Client: The target is the transcription repressor NadR from Erysipelothrix, with this sequence: MDGESRRQEILSRLLKQDKAISATAFANEFGVSRQIIVGDIALLRASGQDILATSKGYVLNHTHDALIRKVIAVSHTTDQTEIELLTLVKHGAIVENVIIEHPLYGEITGGLNIRTQEDVKDFLSSGVQLLSGLTEGLHLHTIYVQNEADYDALIKDLEQLNILYRN

The starting binder is this minibinder: GEEEELEEFEKKLEKAESKDEAFRHVEDYLKKYDDDLQEFFRNLFKDPKRPKAFLEAMFEMFIFEPEDAEDDKIIFIVFMIALRKLNQ

Here is the predicted structure of the unmutated complex.
Amino acid sequence: MDGESRRQEILSRLLKQDKAISATAFANEFGVSRQIIVGDIALLRASGQDILATSKGYVLNHTHDALIRKVIAVSHTTDQTEIELLTLVKHGAIVENVIIEHPLYGEITGGLNIRTQEDVKDFLSSGVQLLSGLTEGLHLHTIYVQNEADYDALIKDLEQLNILYRN
Amino acid sequence: GEEEELEEFEKKLEKAESKDEAFRHVEDYLKKYDDDLQEFFRNLFKDPKRPKAFLEAMFEMFIFEPEDAEDDKIIFIVFMIALRKLNQ
């Protein structure tokens, strides 16, 4: 199966079901490495497909029409990552992504889709060491909140923790 | 071991006198992993948007599928080194 046919099959599978499918699952099905599947996802996104990465695998993105979108700026050390994320999910926020400024590649966005304390635990056990150099210091999050009161409360908590960035 | 091979690869890449020579070193390194990776690497440079999209997708894989995939980490490092050199 050539790469274009494989990418069309990946897209077809994501369209036909709501269940997330991991890079490992696709790799096993198609007999390729996980990096090839990651490349396929990148190419599909570049062609305009709105594919979201989650702890359970890839899904087509669903709109957050009932939620309020906010972009927050934070600055903290790696050891503060846990309290940052737990504070956000405590207030019901969905942490869609992390956004960092790379000196060569510009703004780099990594999908997180963190919604629950379990998601925070999974993230910390699996990715924190690799990410420590990338998220040390200033970075942004796109978050979704249920209402302005929840947003005001989480901002107050982040300010009290000295995590919220003020330029 | 694998760390020594990666250091030798990086030195070869730094000494490369052309983008074609650098590209060949990357392809030679990737041969030991998967034939499809060479094709993927060639396609990555056909569009200037693809290297960034790949880095973003790899970032997500390390977050969500961090299994014992030392090859994934090495391949990611190889791509980072190559992208730095080829974008100079």
């Amino acid at each position: 199966m050539d790469g274009e046919s494989r990418r069309q099959e990946i897209l077809s599978r994501l369209l036909k079901q709501d269940k997330a499918i991991s890079a490992t699952a696709f790799a096993n099905e198609f007999g390729v490495s996980r990096q090839i599947i990651v490349g396929d996802i990148a190419l599909l996104r570049a062609s305009g497909q709105d594919i979201l990465a989650t702890s359970k695998g890839y899904v087509l993105n669903h709109t957050h029409d009932a939620l309020i979108r906010k972009v927050i700026a934070v600055s903290h050390t790696t050891d503060q990552t846990e309290i940052e994320l737990l504070t956000l999910v405590k207030h019901g926020a969905i942490v869609e992504n992390v956004i960092i400024e790379h000196p060569l590649y510009g703004e780099i966005t990594g999908g997180l889709n963190i919604r629950t304390q379990e998601d925070v635990k999974d993230f910390l056990s699996s990715g924190v060491q690799l990410l420590s150099g990338l998220t040390e210091g200033l970075h942004l999050h796109t978050i979704y909140v249920q209402n302005e009161a929840d947003y005001d409360a989480l901002i107050k908590d982040l300010e009290q923790l000295n995590i919220l960035y003020r330029n | 071991g694998e760390e020594e091979e990666l250091e030798e690869f990086e030195k070869k890449l730094e000494k490369a006198e052309s983008k074609d020579e650098a590209f060949r070193h990357v392809e030679d390194y990737l041969k030991k992993y998967d034939d499809d990776l060479q094709e993927f690497f060639r396609n990555l440079f056909k569009d200037p948007k693809r290297p960034k999209a790949f880095l973003e997708a790899m970032f997500e894989m390390f977050i969500f599928e961090p299994e014992d995939a030392e090859d994934d980490k090495i391949i990611f490092i190889v791509f980072m080194i190559a992208l730095r050199k080829l974008n100079q």

Consultant: All structures and outcomes here are computed predictions, with no experimental check.

Client: Could changing the binder's Asp72 to Asn cost it some grip on the target?

Consultant: Yes, the predicted grip loosens. Neither design has a reliable placement on the target, so contacts cannot explain why. The starting design remains the baseline.

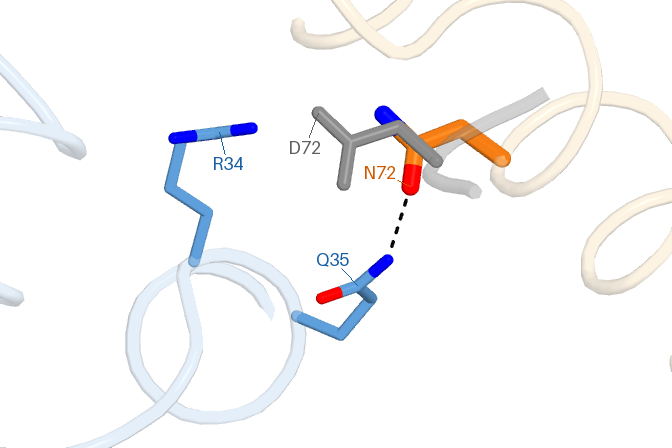
Asp72 to Asn near the target's Arg34 and Gln35, with the old side chain gray, the new one orange and target residues blue. These views use one predicted model apiece and draw its polar contacts as dashes; only those that persist from model to model count as bonds in the text.

Client: Does the mutant combining Asn43 to Glu and Met80 to Leu enhance binding?

Consultant: Yes, predicted binding improves, and this becomes the baseline. The binder now settles into a defined position, with Leu80 in helix 5 against the target's Tyr105, while Glu43 in helix 3 makes no consistent contact. This mutant alone cannot show which substitution matters.

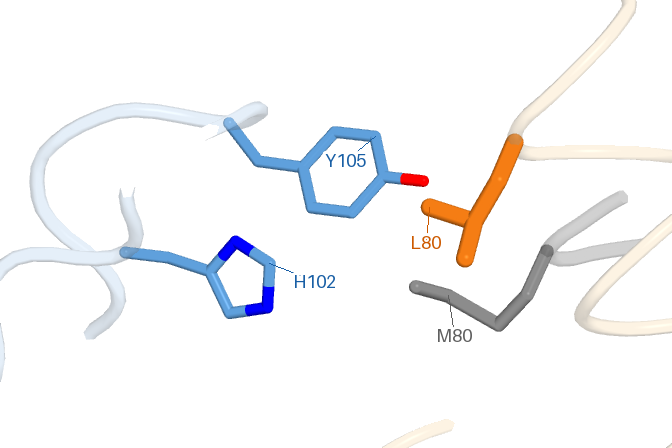
Met80 to Leu, with the target's His102 and Tyr105.

Client: Is Phe40 to Arg likely to hurt the interaction?

Consultant: Yes, it is predicted to hurt, so Phe40 stays. In helix 3, it rests on the target's Ile36 and Gly39, whereas the mutant has no dependable placement. The target's nearby Arg6 and Arg7 may repel the added positive charge.

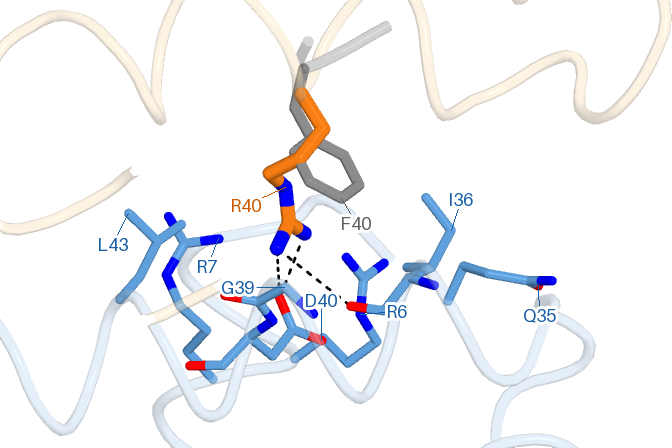
Phe40 to Arg, with the target's Arg6, Arg7, Ile36 and Gly39.

Client: Could Asp68 to Arg weaken the binder's hold?

Consultant: Yes, the modelled hold weakens, and we keep Asp68. This loop residue only grazes the target's Arg34, yet with arginine the binder's position becomes uncertain. Bringing like charges together is a plausible cause.

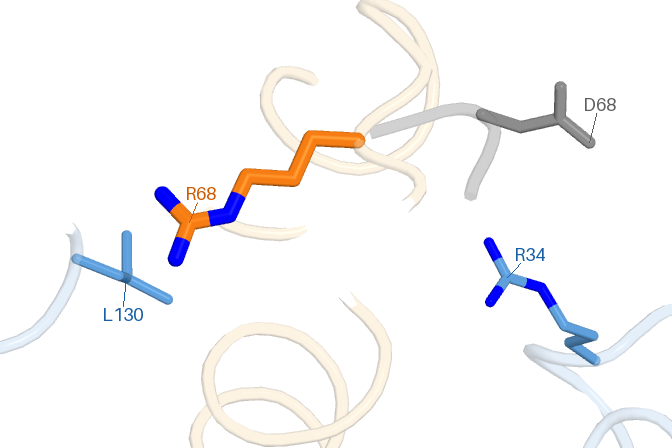
Asp68 to Arg, overlaid on the earlier design's pose, with the target's Arg34 and Leu130.

Client: Does the Glu60 to Lys mutant bind better?

Consultant: No, predicted binding falls sharply, so the baseline stands. From helix 4, Glu60 forms a salt bridge with the target's Arg45, lies against Ala53 and Gly110, and hydrogen-bonds to the Gly111 backbone. The mutant has no reliable placement, probably because lysine cannot replace the acid's pairing with Arg45.

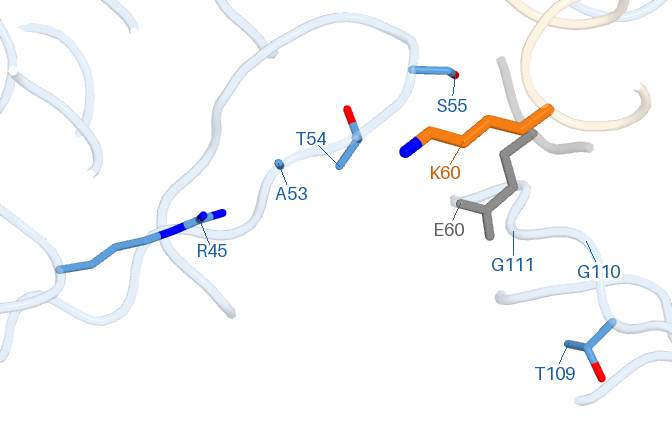
Glu60 to Lys, with the target's Arg45, Ala53, Gly110 and Gly111.

Client: Would Ile63 to Val harm the interaction?

Consultant: No, the predicted interaction stays about the same, and Ile63 remains. Both side chains reach from helix 4 to the target's Phe123, and valine adds a hydrogen bond from its backbone to Ser126. Either branched hydrophobic residue seems adequate.

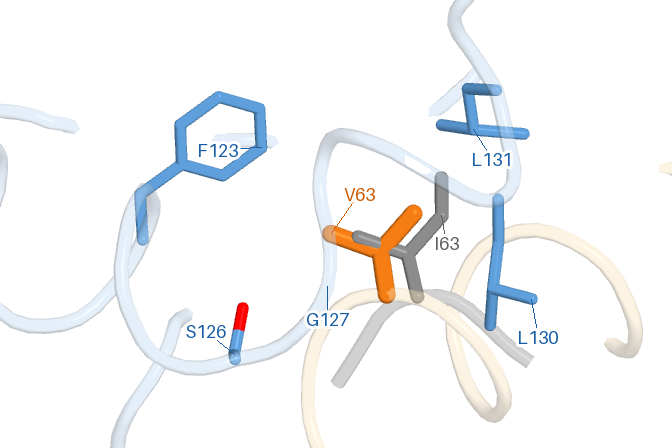
Ile63 to Val, with the target's Phe123 and Ser126.

Client: Might Glu60 to Thr loosen the grip?

Consultant: Yes, the computed grip is far looser, so Glu60 stays. The binder again loses its defined position. Threonine is neutral, which suggests that lysine's positive charge is not the whole problem: the target's Arg45 and Gly111 appear to need glutamate's negative charge, its reach, or both.

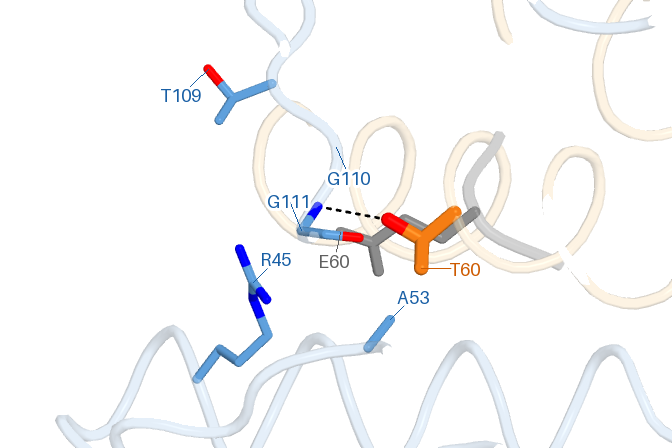
Glu60 to Thr, with the target's Arg45 and Gly111.

Client: Does pairing Leu37 to Ser with Glu65 to Gly strengthen binding?

Consultant: No, predicted binding drops, and neither is kept. Leu37 in helix 3 leans on the target's Gln35. Glu65, in a loop, nestles against the target's Ser22 and Ala23 and hydrogen-bonds to Thr24, the Ala23 and Thr24 backbone and, through its own backbone, Arg34. The mutant cannot be placed with confidence, and either substitution could be responsible.

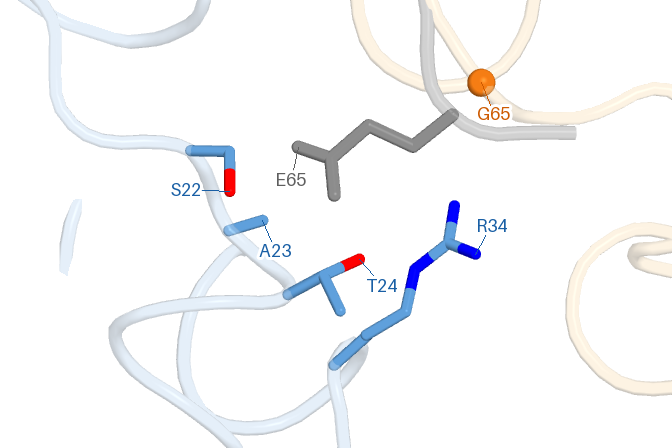
Glu65 to Gly, with the target's Ser22, Ala23, Thr24 and Arg34.

Client: Is Phe64 to Tyr likely to damage the interaction?

Consultant: No, little change is predicted, so the baseline holds. Phe64 in helix 4 sits against the target's Ala53, Thr54, Ser55, Gly111 and Leu112. Tyrosine occupies much the same site, touches Phe123 and hydrogen-bonds to the Gly111 and Leu112 backbone, with no clear benefit.

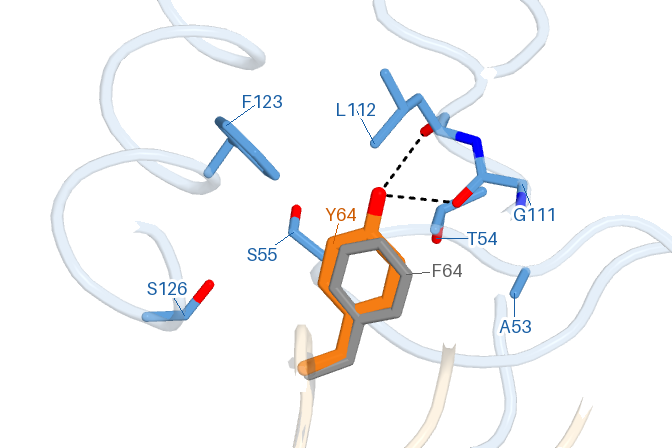
Phe64 to Tyr, with the target's Ala53, Thr54, Ser55, Gly111, Leu112 and Phe123.

Client: Could returning Leu80 to Met cost some grip?

Consultant: No, the predicted grip is much as before, and Leu80 stays. Methionine also meets the target's Tyr105, adding a backbone hydrogen bond to it and a contact with His102, while the binder's Phe62 reaches the target's Leu131. This mutant differs from the start only by Glu43, so that substitution probably accounts for the earlier gain, though its contacts do not show how.

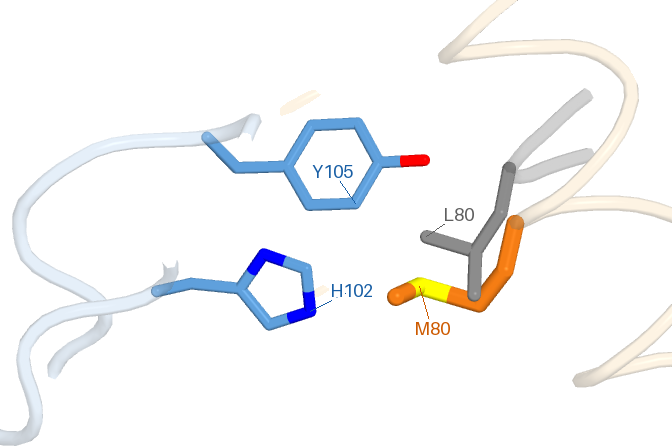
Leu80 to Met, with the target's His102 and Tyr105.

Client: Does the Lys49 to Phe mutant enhance binding?

Consultant: No, modelled binding is essentially unaltered, so Lys49 remains. This loop lysine brushes the target's Ala46. Phenylalanine sits more fully against it, and the binder's Phe40 picks up the target's Arg6, but these additions seem to matter little.

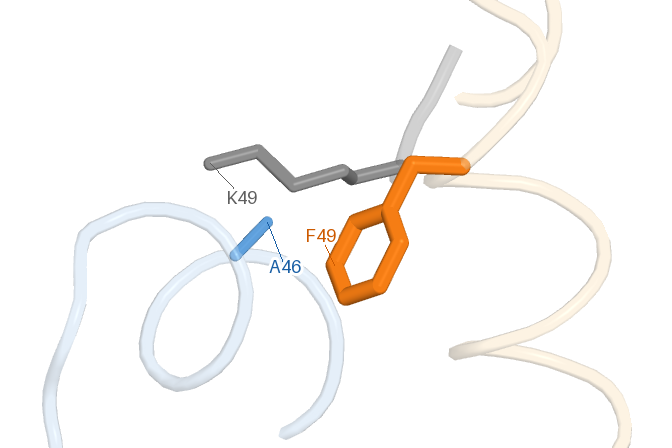
Lys49 to Phe, with the target's Ala46.

Client: Is Phe64 to His likely to hurt?

Consultant: No, it is predicted to help, and it joins the baseline. Histidine keeps the contacts with the target's Ala53, Thr54, Ser55 and Leu112 and hydrogen-bonds to the backbone of Thr54, Ser55 and Gly111. The binder's Leu55 and Phe59 also reach the target's Ile108 and Thr109, respectively. Since tyrosine's hydrogen bonds bring no gain, the smaller ring's placement of polar atoms may be what counts.

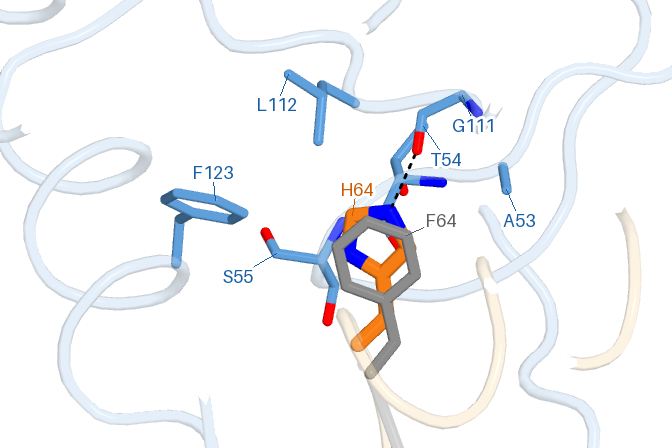
Phe64 to His, with the target's Ala53, Thr54, Ser55, Gly111 and Leu112.

Client: Could Phe40 to Asn weaken the hold?

Consultant: No, the predicted hold tightens, making this the baseline. Phenylalanine lies against the target's Ile36, Gly39 and Leu43, while asparagine only skims Ile36, Gly39 and Asp40. Elsewhere, the binder's Phe59 gains the target's Ile100. A small, neutral side chain may let the binder seat better than bulky phenylalanine or charged arginine does.

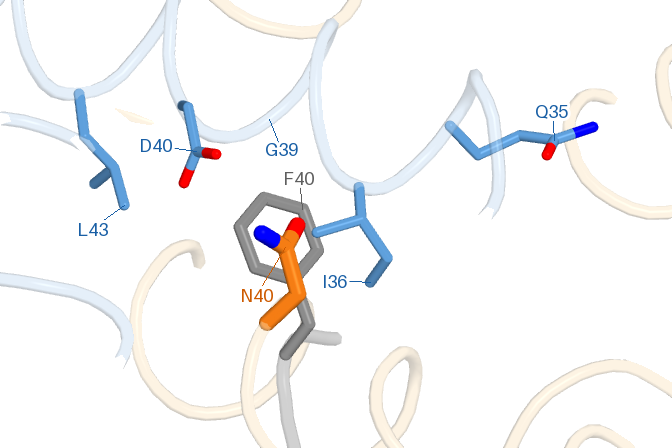
Phe40 to Asn, with the target's Ile36, Gly39, Asp40 and Leu43.

Client: Does reverting His64 to Phe improve binding?

Consultant: No, it reduces predicted binding, so His64 stays. Phenylalanine covers the same target patch and touches Phe123, but gives up the hydrogen bonds to the Thr54, Ser55 and Gly111 backbone. That supports the idea that well-placed polar atoms outweigh extra packing here.

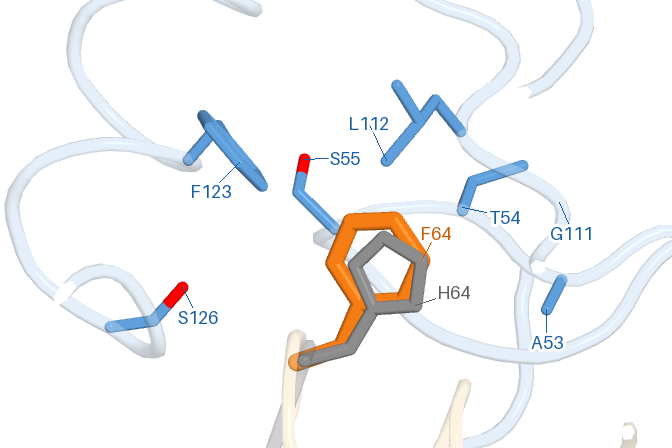
His64 to Phe, with the target's Thr54, Ser55, Gly111 and Phe123.

Client: Would Asp36 to Gly hurt the interaction?

Consultant: No, it is expected to help, and it is kept. Aspartate in helix 3 presses on the target's Ile36, which glycine hardly meets. The binder's Glu39 gains a salt bridge with the target's Arg7, while its Arg50 and Ile63 lose the target's Leu43 and Leu131, respectively. Removing a charge from beside a hydrophobic residue may help, or the helix may simply settle differently.

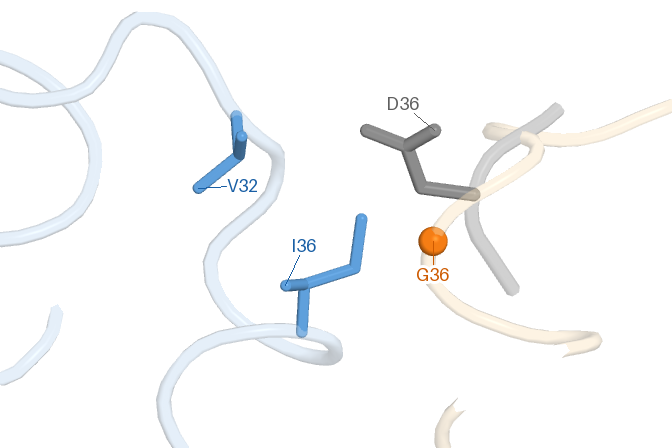
Asp36 to Gly, with the target's Val32 and Ile36.

Client: Which design is best overall?

Consultant: That last mutant, which carries Gly36, Asn40, Glu43, His64 and Leu80. It is predicted to bind far better than the start, with a confidently modelled interface: GEEEELEEFEKKLEKAESKDEAFRHVEDYLKKYDDGLQENFRELFKDPKRPKAFLEAMFEMFIHEPEDAEDDKIIFIVFLIALRKLNQ

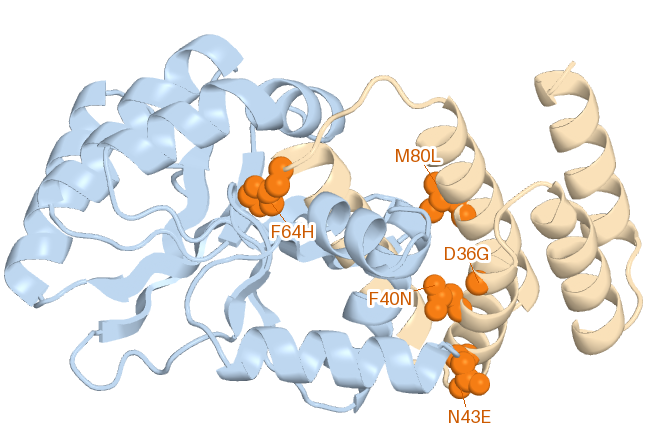
The final complex, with the target pale blue, the binder pale orange and side chains that differ from the start as orange spheres.

Client: What does this target want from a binder?

Consultant: The predictions favor an interface centered on helix 4, with Glu60 pairing with the target's Arg45 and His64 hydrogen-bonding to the backbone at Ser55 and Gly111. Hydrophobic residues accompany them: the binder's Phe54 and Met58 on the target's Val38, Phe59 on Val98, Ile108, Leu130 and Leu134, and isoleucine or valine at 63 on Phe123. Leucine or methionine at 80 suits the target's Tyr105.

The final model also has the binder's Glu67 and Asp72 pairing with the target's Arg34, Glu39 with Arg7, and Glu65 bonding to Thr24, though most of these are not tested singly. In helix 3, the predictions favor glycine at 36, probably glutamate at 43, and a small polar residue at 40, where asparagine ends up hydrogen-bonded to the target's Asp40.

They argue against positive charge at binder positions 40, 60 and 68, against threonine at 60 or asparagine at 72, and against losing Leu37 and Glu65 together. Extra contacts alone, as at position 49, do not ensure stronger predicted binding.